Edits to a minibinder against a DUF1697 domain-containing protein

The target is a DUF1697 domain-containing protein from Pontivivens insulae.

Target sequence: MAALKRAAIACDLTDVETYLATGNLLFQSDLKSDDVKSRLAQELEQVMGDSPALFIRTHADLTNLAAANPFSDLPGNKVMALLLDDPVEPGAIRHQTIERVEPGPGALFIGYPEGMGRSRMIVEAQARGTARNLNTISKLVEKSAA

Starting sequence of the 64-residue minibinder: MSAIERRLRRAAGLHFESYVVSISPYQYALAKGKSPARAERLRRLAERLDALGVEELPEDAFFQ

Predicted complex (target, then binder):
């Protein structure tokens, strides 16, 4: 996390904060999304030796995503938003039983009625995205509103 | 940034955006040369920790 924060500071991003160990970086900028992504990727490469895939969303994007959750019957920690760049499609799905998968704005929603630990489902798109549960998404909306 | 400060910037015509950047533990592990099987284990671990709201990990976890 310290490396992420250092890279963001080196990009002159403001109000830099990290959230959770899973790699969420919050900041404010007057730059366009593509420009921020390019600059941050460059700095991360210098600091960490590699440029990890970055999934960038605005406060408005995350607000829209949270509102689009089709699995309101499940607790937030049992719904994952798999953040994806286009195409927002699952690809092959293996070993699905009671799990539910629906596309959303910039993400796939994956519902785990019995929790992720009991699920053996594999969604091909998981390899090209990154997932956060809906409680985390809600917190990111709250934190990025400031 | 306070609500008043946001209003002043908007009134001045400045474009301002709050961003969140999320990193993939899976793709990071692959970029570091880990096997697909190991990257998959790290992905599952990261998702479980996300669901539990874990804020700090040992230095050698995902991205340290």
């Amino acid at each position: 996390m310290a490396a992420l924060k250092r890279a963001a500071i080196a990009c002159d991003l403001t109000d830099v904060e990290t959230y959770l160990a899973t790699g969420n970086l919050l900041f404010q900028s007057d730059l366009k999304s593509d420009d921020v992504k390019s600059r941050l990727a460059q700095e991360l490469e210098q600091v960490m030796g590699d440029s990890p895939a970055l999934f960038i969303r605005t406060h408005a994007d995350l607000t829209n995503l949270a509102a689009a959750n089709p699995f309101s019957d499940l607790p937030g920690n049992k719904v994952m938003a798999l953040l994806l760049d286009d195409p927002v499609e699952p690809g092959a799905i293996r070993h699905q039983t009671i799990e539910r998968v629906e596309p959303g704005p910039g993400a796939l929603f994956i519902g785990y009625p019995e929790g992720m630990g009991r699920s053996r489902m594999i969604v091909e798109a998981q390899a090209r995205g990154t997932a956060r549960n809906l409680n985390t998404i809600s917190k990111l909306v709250e934190k990025s509103a400031a | 940034m306070s609500a008043i400060e946001r209003r002043l910037r908007r009134a001045a015509g400045l474009h301002f955006e709050s961003y969140v950047v999320s990193i993939s533990p899976y793709q990071y592990a692959l970029a570091k040369g880990k096997s697909p099987a190991r990257a998959e284990r790290l992905r599952r671990l990261a998702e479980r920790l996300d669901a539990l709201g874990v804020e700090e990990l040992p230095e050698d976890a995902f991205f340290q």

All structures and outcomes described here are computed predictions that have not been checked by measurement.

The F16M/A51L mutant is built from the starting design and is predicted to be the stronger binder. In a binder loop, F16 rests on target Q28, whereas the flexible M16 also lies along S29 and D30. In the third helix, A51 hardly reaches target N77, M116 and N133, and the longer L51 packs against them. Binder S24 also gains a backbone hydrogen bond with target A53. Fuller packing probably helps, though neither edit can be credited alone. This mutant becomes the parent, the design on which further edits are made.

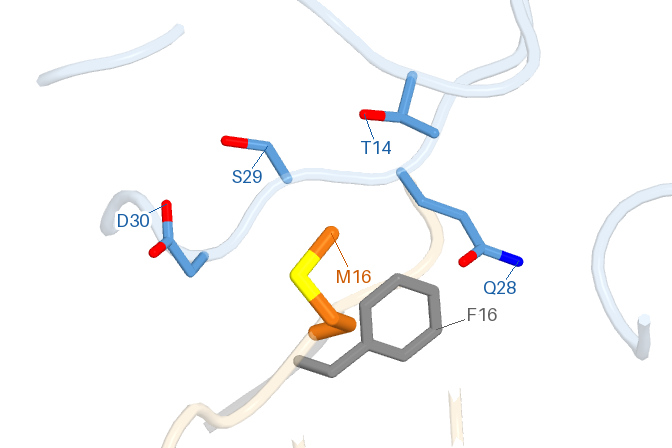
F16M beside target Q28, S29 and D30, with the old side chain in gray, the new one in orange and target residues in blue. Only one of the repeated predictions is pictured each time, with dashes for its possible hydrogen bonds; some don't hold up in repeat predictions, and the text doesn't count them.

With I23L/D50H, the binder's hold on the target is expected to stay about the same. At the end of the binder's strand, L23 packs against target L54 instead of G23 and P52. In the third helix, binder D50 lies against target R132 and hydrogen-bonds to N133 and T136, while H50 trades all this for contact with target M80. The pose shifts, and new contacts from binder P25 and Q27 may offset the losses. The parent is kept.

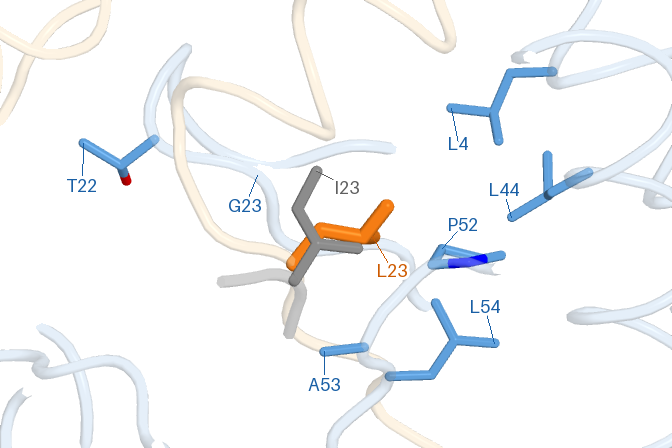
I23L among target G23, P52, A53 and L54.

The predicted affinity conferred by V20I/S22K/S24T/K32F trails that of the parent by a wide margin. In the parent's strand, V20 fits against target L26, L62 and L140, and S22 hydrogen-bonds to target N24. Binder S24 pairs with the backbone of target A53, while binder K32 only grazes target M48. The mutant cannot be placed reliably on the target. A long, charged lysine may fit poorly at position 22, but its effect is not isolated, and the edits are dropped.

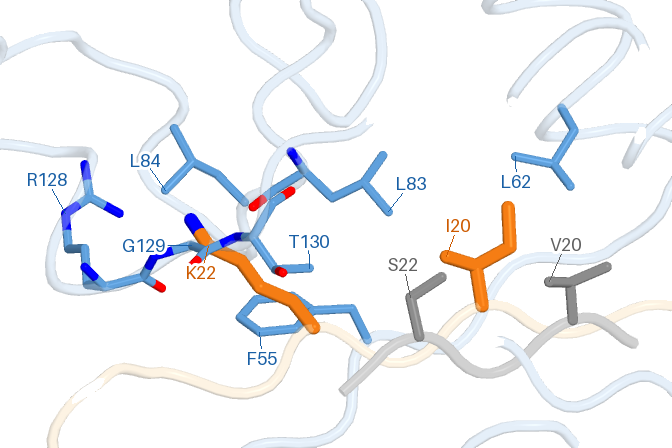
V20I and S22K laid onto the parent's pose, near target F55, L62, L83 and T130.

Made from the same parent, E17Q/P25D/Q27E is modelled as a much weaker binder. Q17 keeps the strand's backbone bond to target S29 but loses the packing of E17 on target T58. In the second helix, D25 makes little contact, like the proline before it, and position 27 moves its packing from target A53 to P52 while bonding to the A53 backbone. Binder I23 loses its contacts with target G23 and R132, suggesting that the new acids nearby unsettle the strand's end. The parent stands.

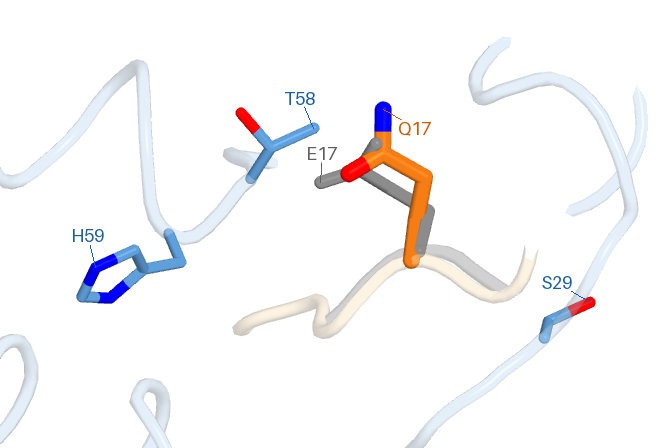
E17Q beside target S29, T58 and H59.

When A46Q/L49F/F63R is present, the predicted grip loosens sharply. In the third helix, Q46 gains packing and a hydrogen bond at target T22, which alanine only brushes, and position 49 stays marginal. In the binder's tail, F63 covers target T22 and G23, but R63 finds no lasting partner. Exchanging that ring for a charge may outweigh the gain at position 46. None of these edits is retained.

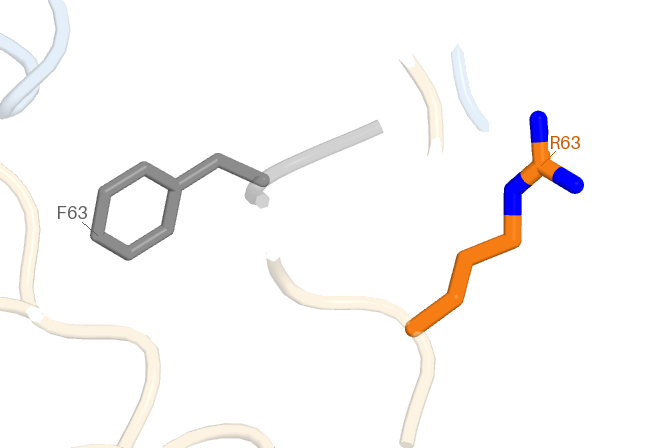
F63R, with the parent laid onto the mutant's pose and no target residue near enough to be drawn.

The computed affinity of S22V/S24T falls far below the parent's, and the mutant is set aside. Both binder positions keep their backbone bonds, and both add packing, V22 against target L83, T130 and R132, and T24 against target A53, F55 and T130. Valine, however, cannot make the hydrogen bond from S22 to target N24. That loss, or crowding by branched side chains, may cost more than the added contact returns.

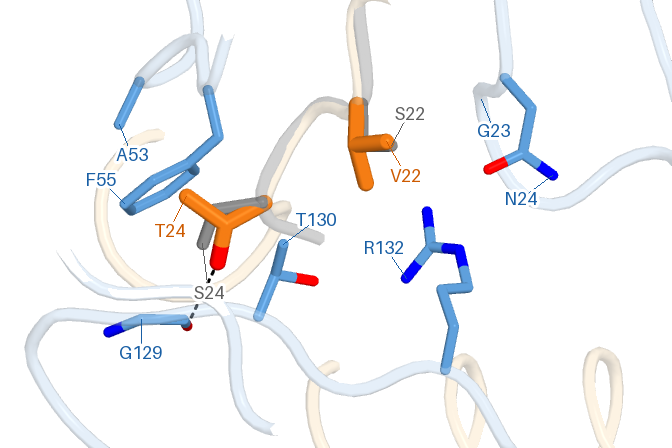
S22V and S24T among target N24, A53, F55, T130 and R132.

The H15Y/Y26W/D50Q/F62I mutant is predicted to bind far more weakly than the parent. Binder H15, Y26 and F62 only skim the target in the parent, whereas binder D50 is hydrogen-bonded to target N133 and T136. No trustworthy pose emerges for the mutant. Since those bonds are also lost in I23L/D50H at no net cost, their loss alone is an incomplete explanation. The parent is unchanged.

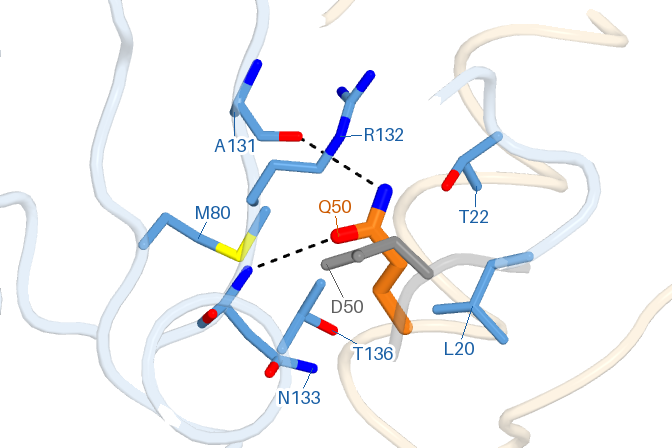
D50Q near target R132, N133 and T136.

With V21I/L49M in place, the modelled hold stays roughly level. Like valine, I21 pairs with the backbone of target L25 and sits against F27, L40, L54 and I56, so this hydrophobic patch apparently accepts a slightly larger branched residue. Binder M49, like the leucine it replaces, remains at the fringe near target T22. The edits are not carried forward.

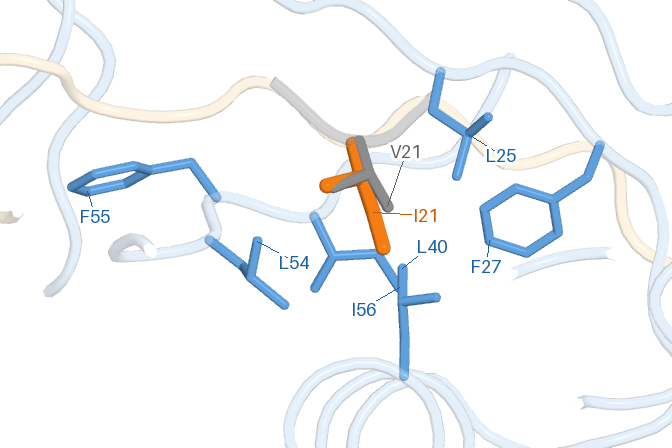
V21I against target F27, L40, L54 and I56.

The predicted affinity conferred by I23P/E47A/F62L exceeds that of the parent. Binder P23 still packs against target G23 and P52, although, lacking an amide hydrogen, it gives up the backbone bond to G23. Its ring may compensate by fixing the shape of the strand's end. A47 retains contact with target M116 while dropping glutamate's contacts with M80 and A131, and L62 settles on target T22, where F62 had only brushed A21. Binder Y28 and F63 also gain contacts around target M48. The contributions cannot be separated, and all three edits enter the new parent.

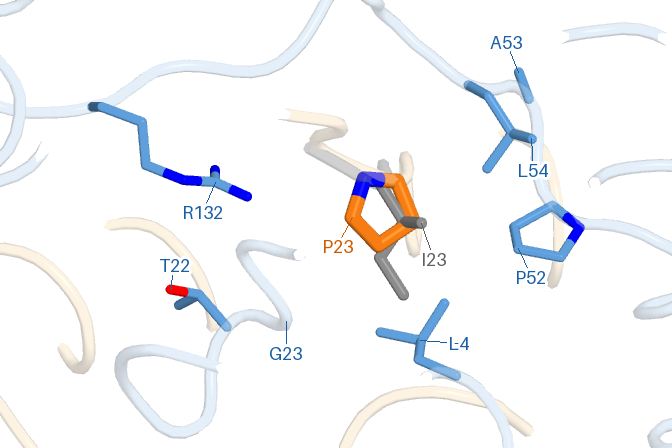
I23P beside target G23, P52 and R132.

Built from this parent, L52E/F63Y is predicted to be neither clearly stronger nor clearly weaker. Binder position 52 has no persistent contact with either side chain. Y63 keeps the packing of F63 on target M48, leaves P52 and hydrogen-bonds to the backbone of target T22. Binder Q27 meanwhile loses a bond to target A127, so gains and losses may cancel. The parent is kept.

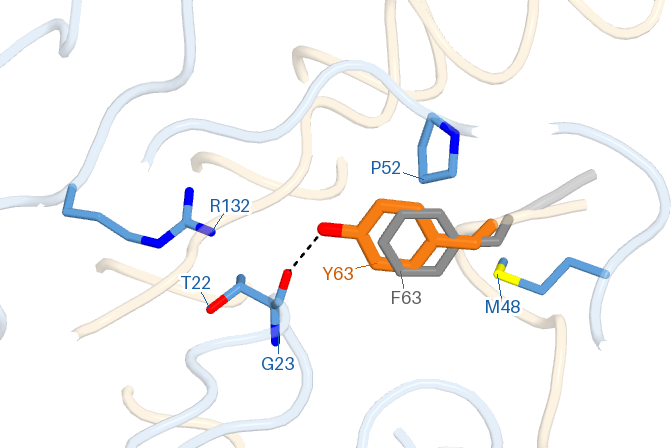
F63Y near target T22, M48 and P52.

Once D50K/E56D is introduced, the binder's hold is expected to loosen greatly. Binder E56 only grazes target A21 in the parent, while binder D50 lies against target R132. Lysine would bring a positive charge beside that arginine, a plausible source of repulsion, although the mutant has no dependable pose in which to check this. Both edits are discarded.

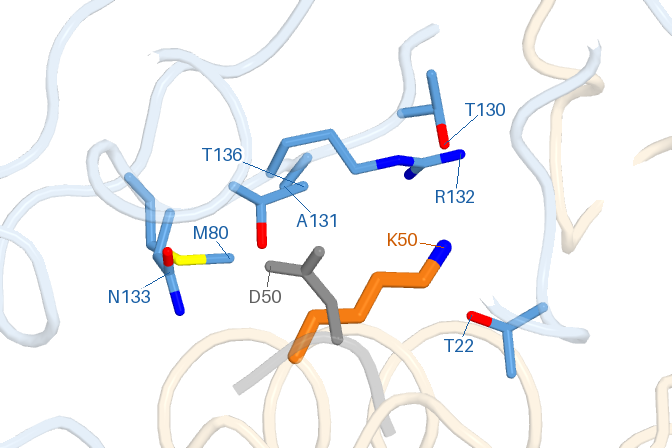
D50K near target M80, R132, N133 and T136.

The modelled affinity of S22L/P23L trails that of the parent, which stays in place. L22 exchanges serine's hydrogen bond to target N24 for packing on F55, L83 and R132. L23 restores the backbone bond to target G23 and reaches L54, but leaves P52. Binder S24 loses its bond to target A53, and binder Y26 and Q27 lose contacts with target A127. As with valine, extra hydrophobic contact at position 22 seems a poor substitute for a small polar side chain.

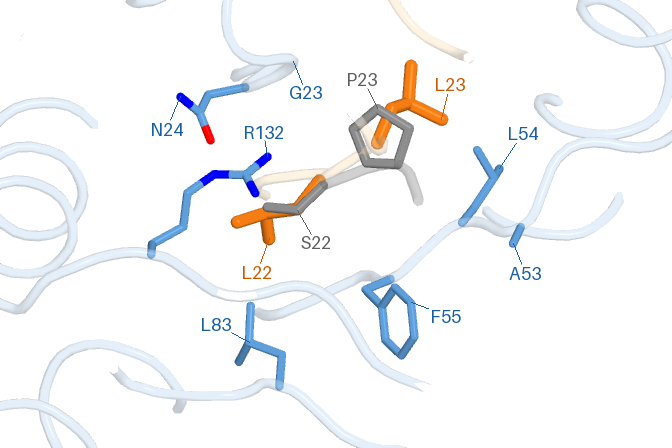
S22L and P23L among target G23, N24, L54, F55 and L83.

The A11L/L14E/A61V/F63Y mutant is computed to be a stronger binder than the parent, and replaces it. Y63 again bonds to the backbone of target T22 and rests on M48, while binder P23 and K32 gain hydrogen bonds to target R132 and M48, respectively. L11, E14 and V61 make no steady contact, and their predecessors make little or none. Because F63Y brings no net gain alongside L52E, tyrosine cannot simply take the credit. The other edits may act through the binder's own fold, but the contacts do not settle this.

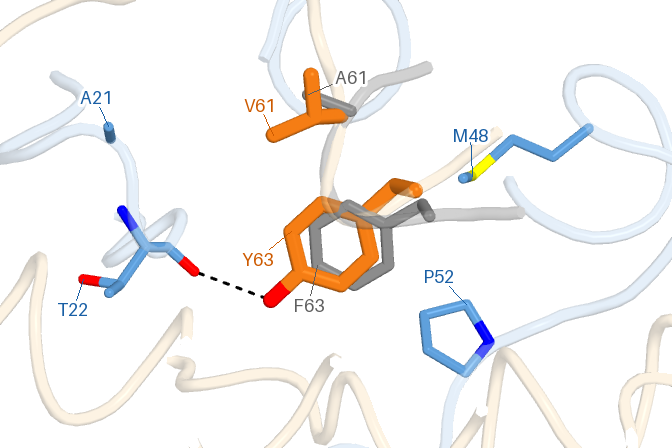
F63Y and A61V with target A21, T22, M48 and P52.

With Q27Y/Y63Q, the predicted hold slackens severely. In the parent, Q27 lies against target A53, and Y63 spans target T22 and M48. The edits add a bulky ring at the first site and remove one from the second. Either could be harmful, but the mutant's placement is too uncertain to tell, and neither is kept.

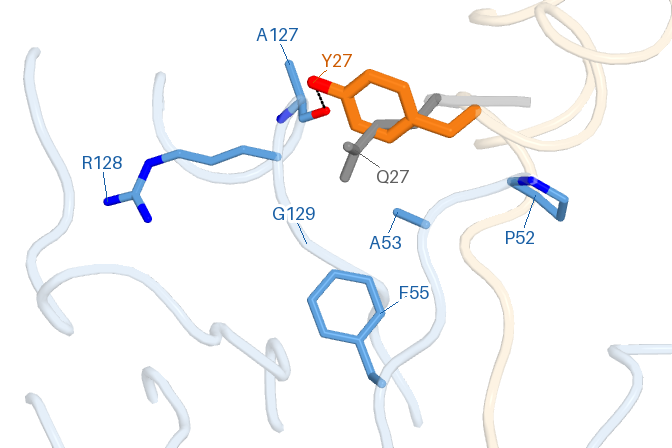
Q27Y near target A53, F55, A127 and R128.

The affinity expected from M16F/P23L/V54I/Y63D lies far below the parent's. F16 lacks methionine's contact with target Q28, I54 loses the backbone bond from V54 to target A21, and D63 abandons target T22 and M48. L23 again turns toward target L54, and, as in the other mutants carrying it, the bond between binder S24 and target A53 disappears. Losses at several sites probably add up, and the parent is retained.

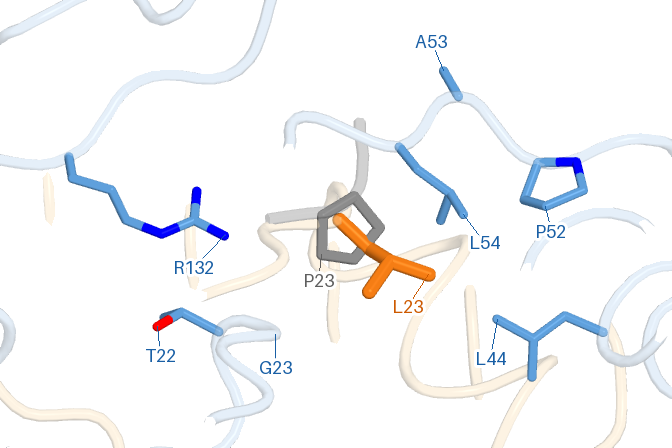
P23L among target G23, P52, A53 and L54.

Derived from the same parent, M1H/E17P/S18P/D50Q is predicted to be much the weaker binder and is dropped. Binder M1 is peripheral, but E17 and S18 pair with the backbones of target S29 and H59. Proline cannot donate a backbone hydrogen bond, and consecutive prolines are likely to distort the strand. D50Q also alters the partner of target N133 and T136. With no reliable pose, the cause remains open.

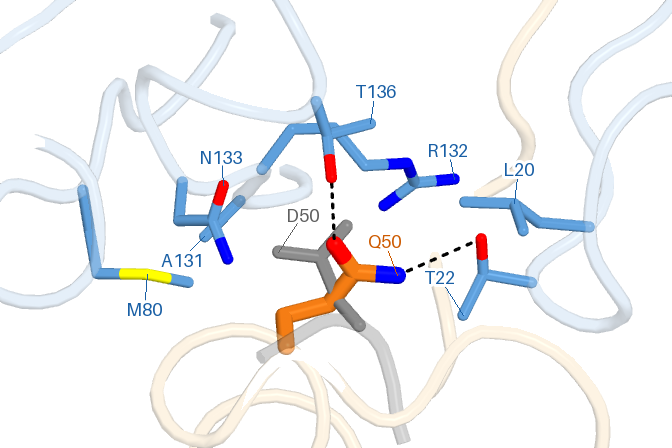
D50Q with target A131, R132, N133 and T136.

Given Y19T/K32Q/R43D, the binder's modelled grip weakens greatly. T19 keeps the backbone bond to target F27 and packing on F27 and I56, but loses tyrosine's contacts with target S29, L31, S33 and T58. Binder Q32 gives up lysine's hydrogen bond to target M48 and most of its contact with target D50, and the short D43 scarcely reaches target Q126, to which R43 bonds. Each shorter side chain sheds contacts, so all may share in the decline. The parent stands.

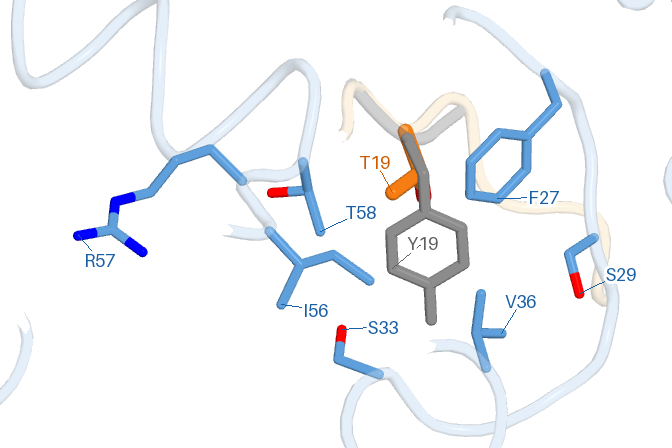
Y19T among target F27, S29, S33, I56 and T58.

The predicted affinity conferred by D50E/V54Y falls short of the parent's. Binder E50 gains a salt bridge with target R132 and still bonds to N133, but loses aspartate's hydrogen bond to T136. Y54 preserves the backbone bond to target A21. Binder L51 comes away from target M80 and M116, and binder K32 loses its bond to target M48. The longer acid may displace its helix enough to cancel the benefit of the salt bridge, though the tyrosine could also contribute. The edits are not adopted.

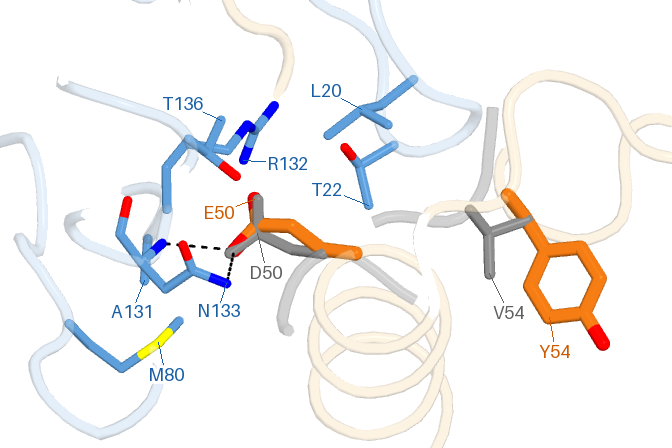
D50E and V54Y near target L20, R132, N133 and T136.

The best design overall carries A11L/L14E/F16M/I23P/E47A/A51L/A61V/F62L/F63Y. It is predicted to bind far better than the starting design, and its interface is modelled with confidence.

Final sequence: MSAIERRLRRLAGEHMESYVVSPSPYQYALAKGKSPARAERLRRLAARLDLLGVEELPEDVLYQ

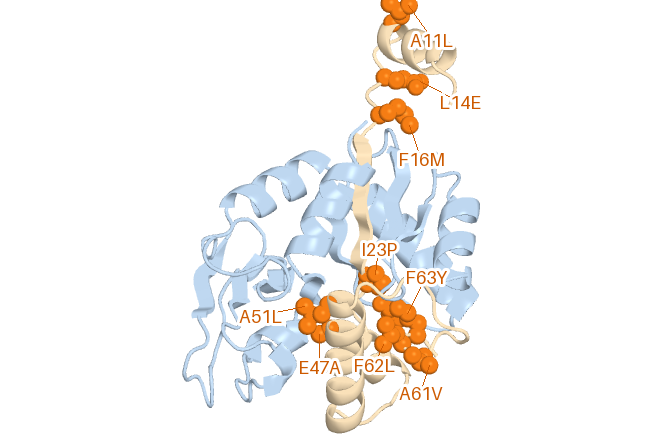
The whole final complex, with the target in pale blue, the binder in pale orange and side chains that differ from the start as orange spheres.

The predictions favor a binder whose residues 17 to 24 run between two target strands and hydrogen-bond to their backbones. Along this stretch they favor tyrosine at 19, reaching target L31 and S33, valine at 20 against target L26, L62 and L140, and valine or isoleucine at 21 against target F27, L40, L54 and I56. Small serines suit binder positions 22 and 24, with proline between them in the best design.

Around this core, the favored binder has methionine at 16 along target Q28 to D30, long basic side chains at 32 and 43 reaching target M48 and Q126, and leucine at 51 against target M80 and M116. Aspartate is the best-supported choice at binder position 50, beside target R132, N133 and T136, although histidine is tolerated in a shifted pose. In the tail, leucine at 62 and an aromatic ring at 63 cover target T22 and M48.

The predictions disfavor larger side chains at binder positions 22 and 24, prolines at 17 and 18, a short residue at 19, lysine, glutamine or glutamate at 50, and loss of the ring at 63. Each of these preferences is inferred from edits made in combination, and added contacts alone do not assure a gain in predicted affinity.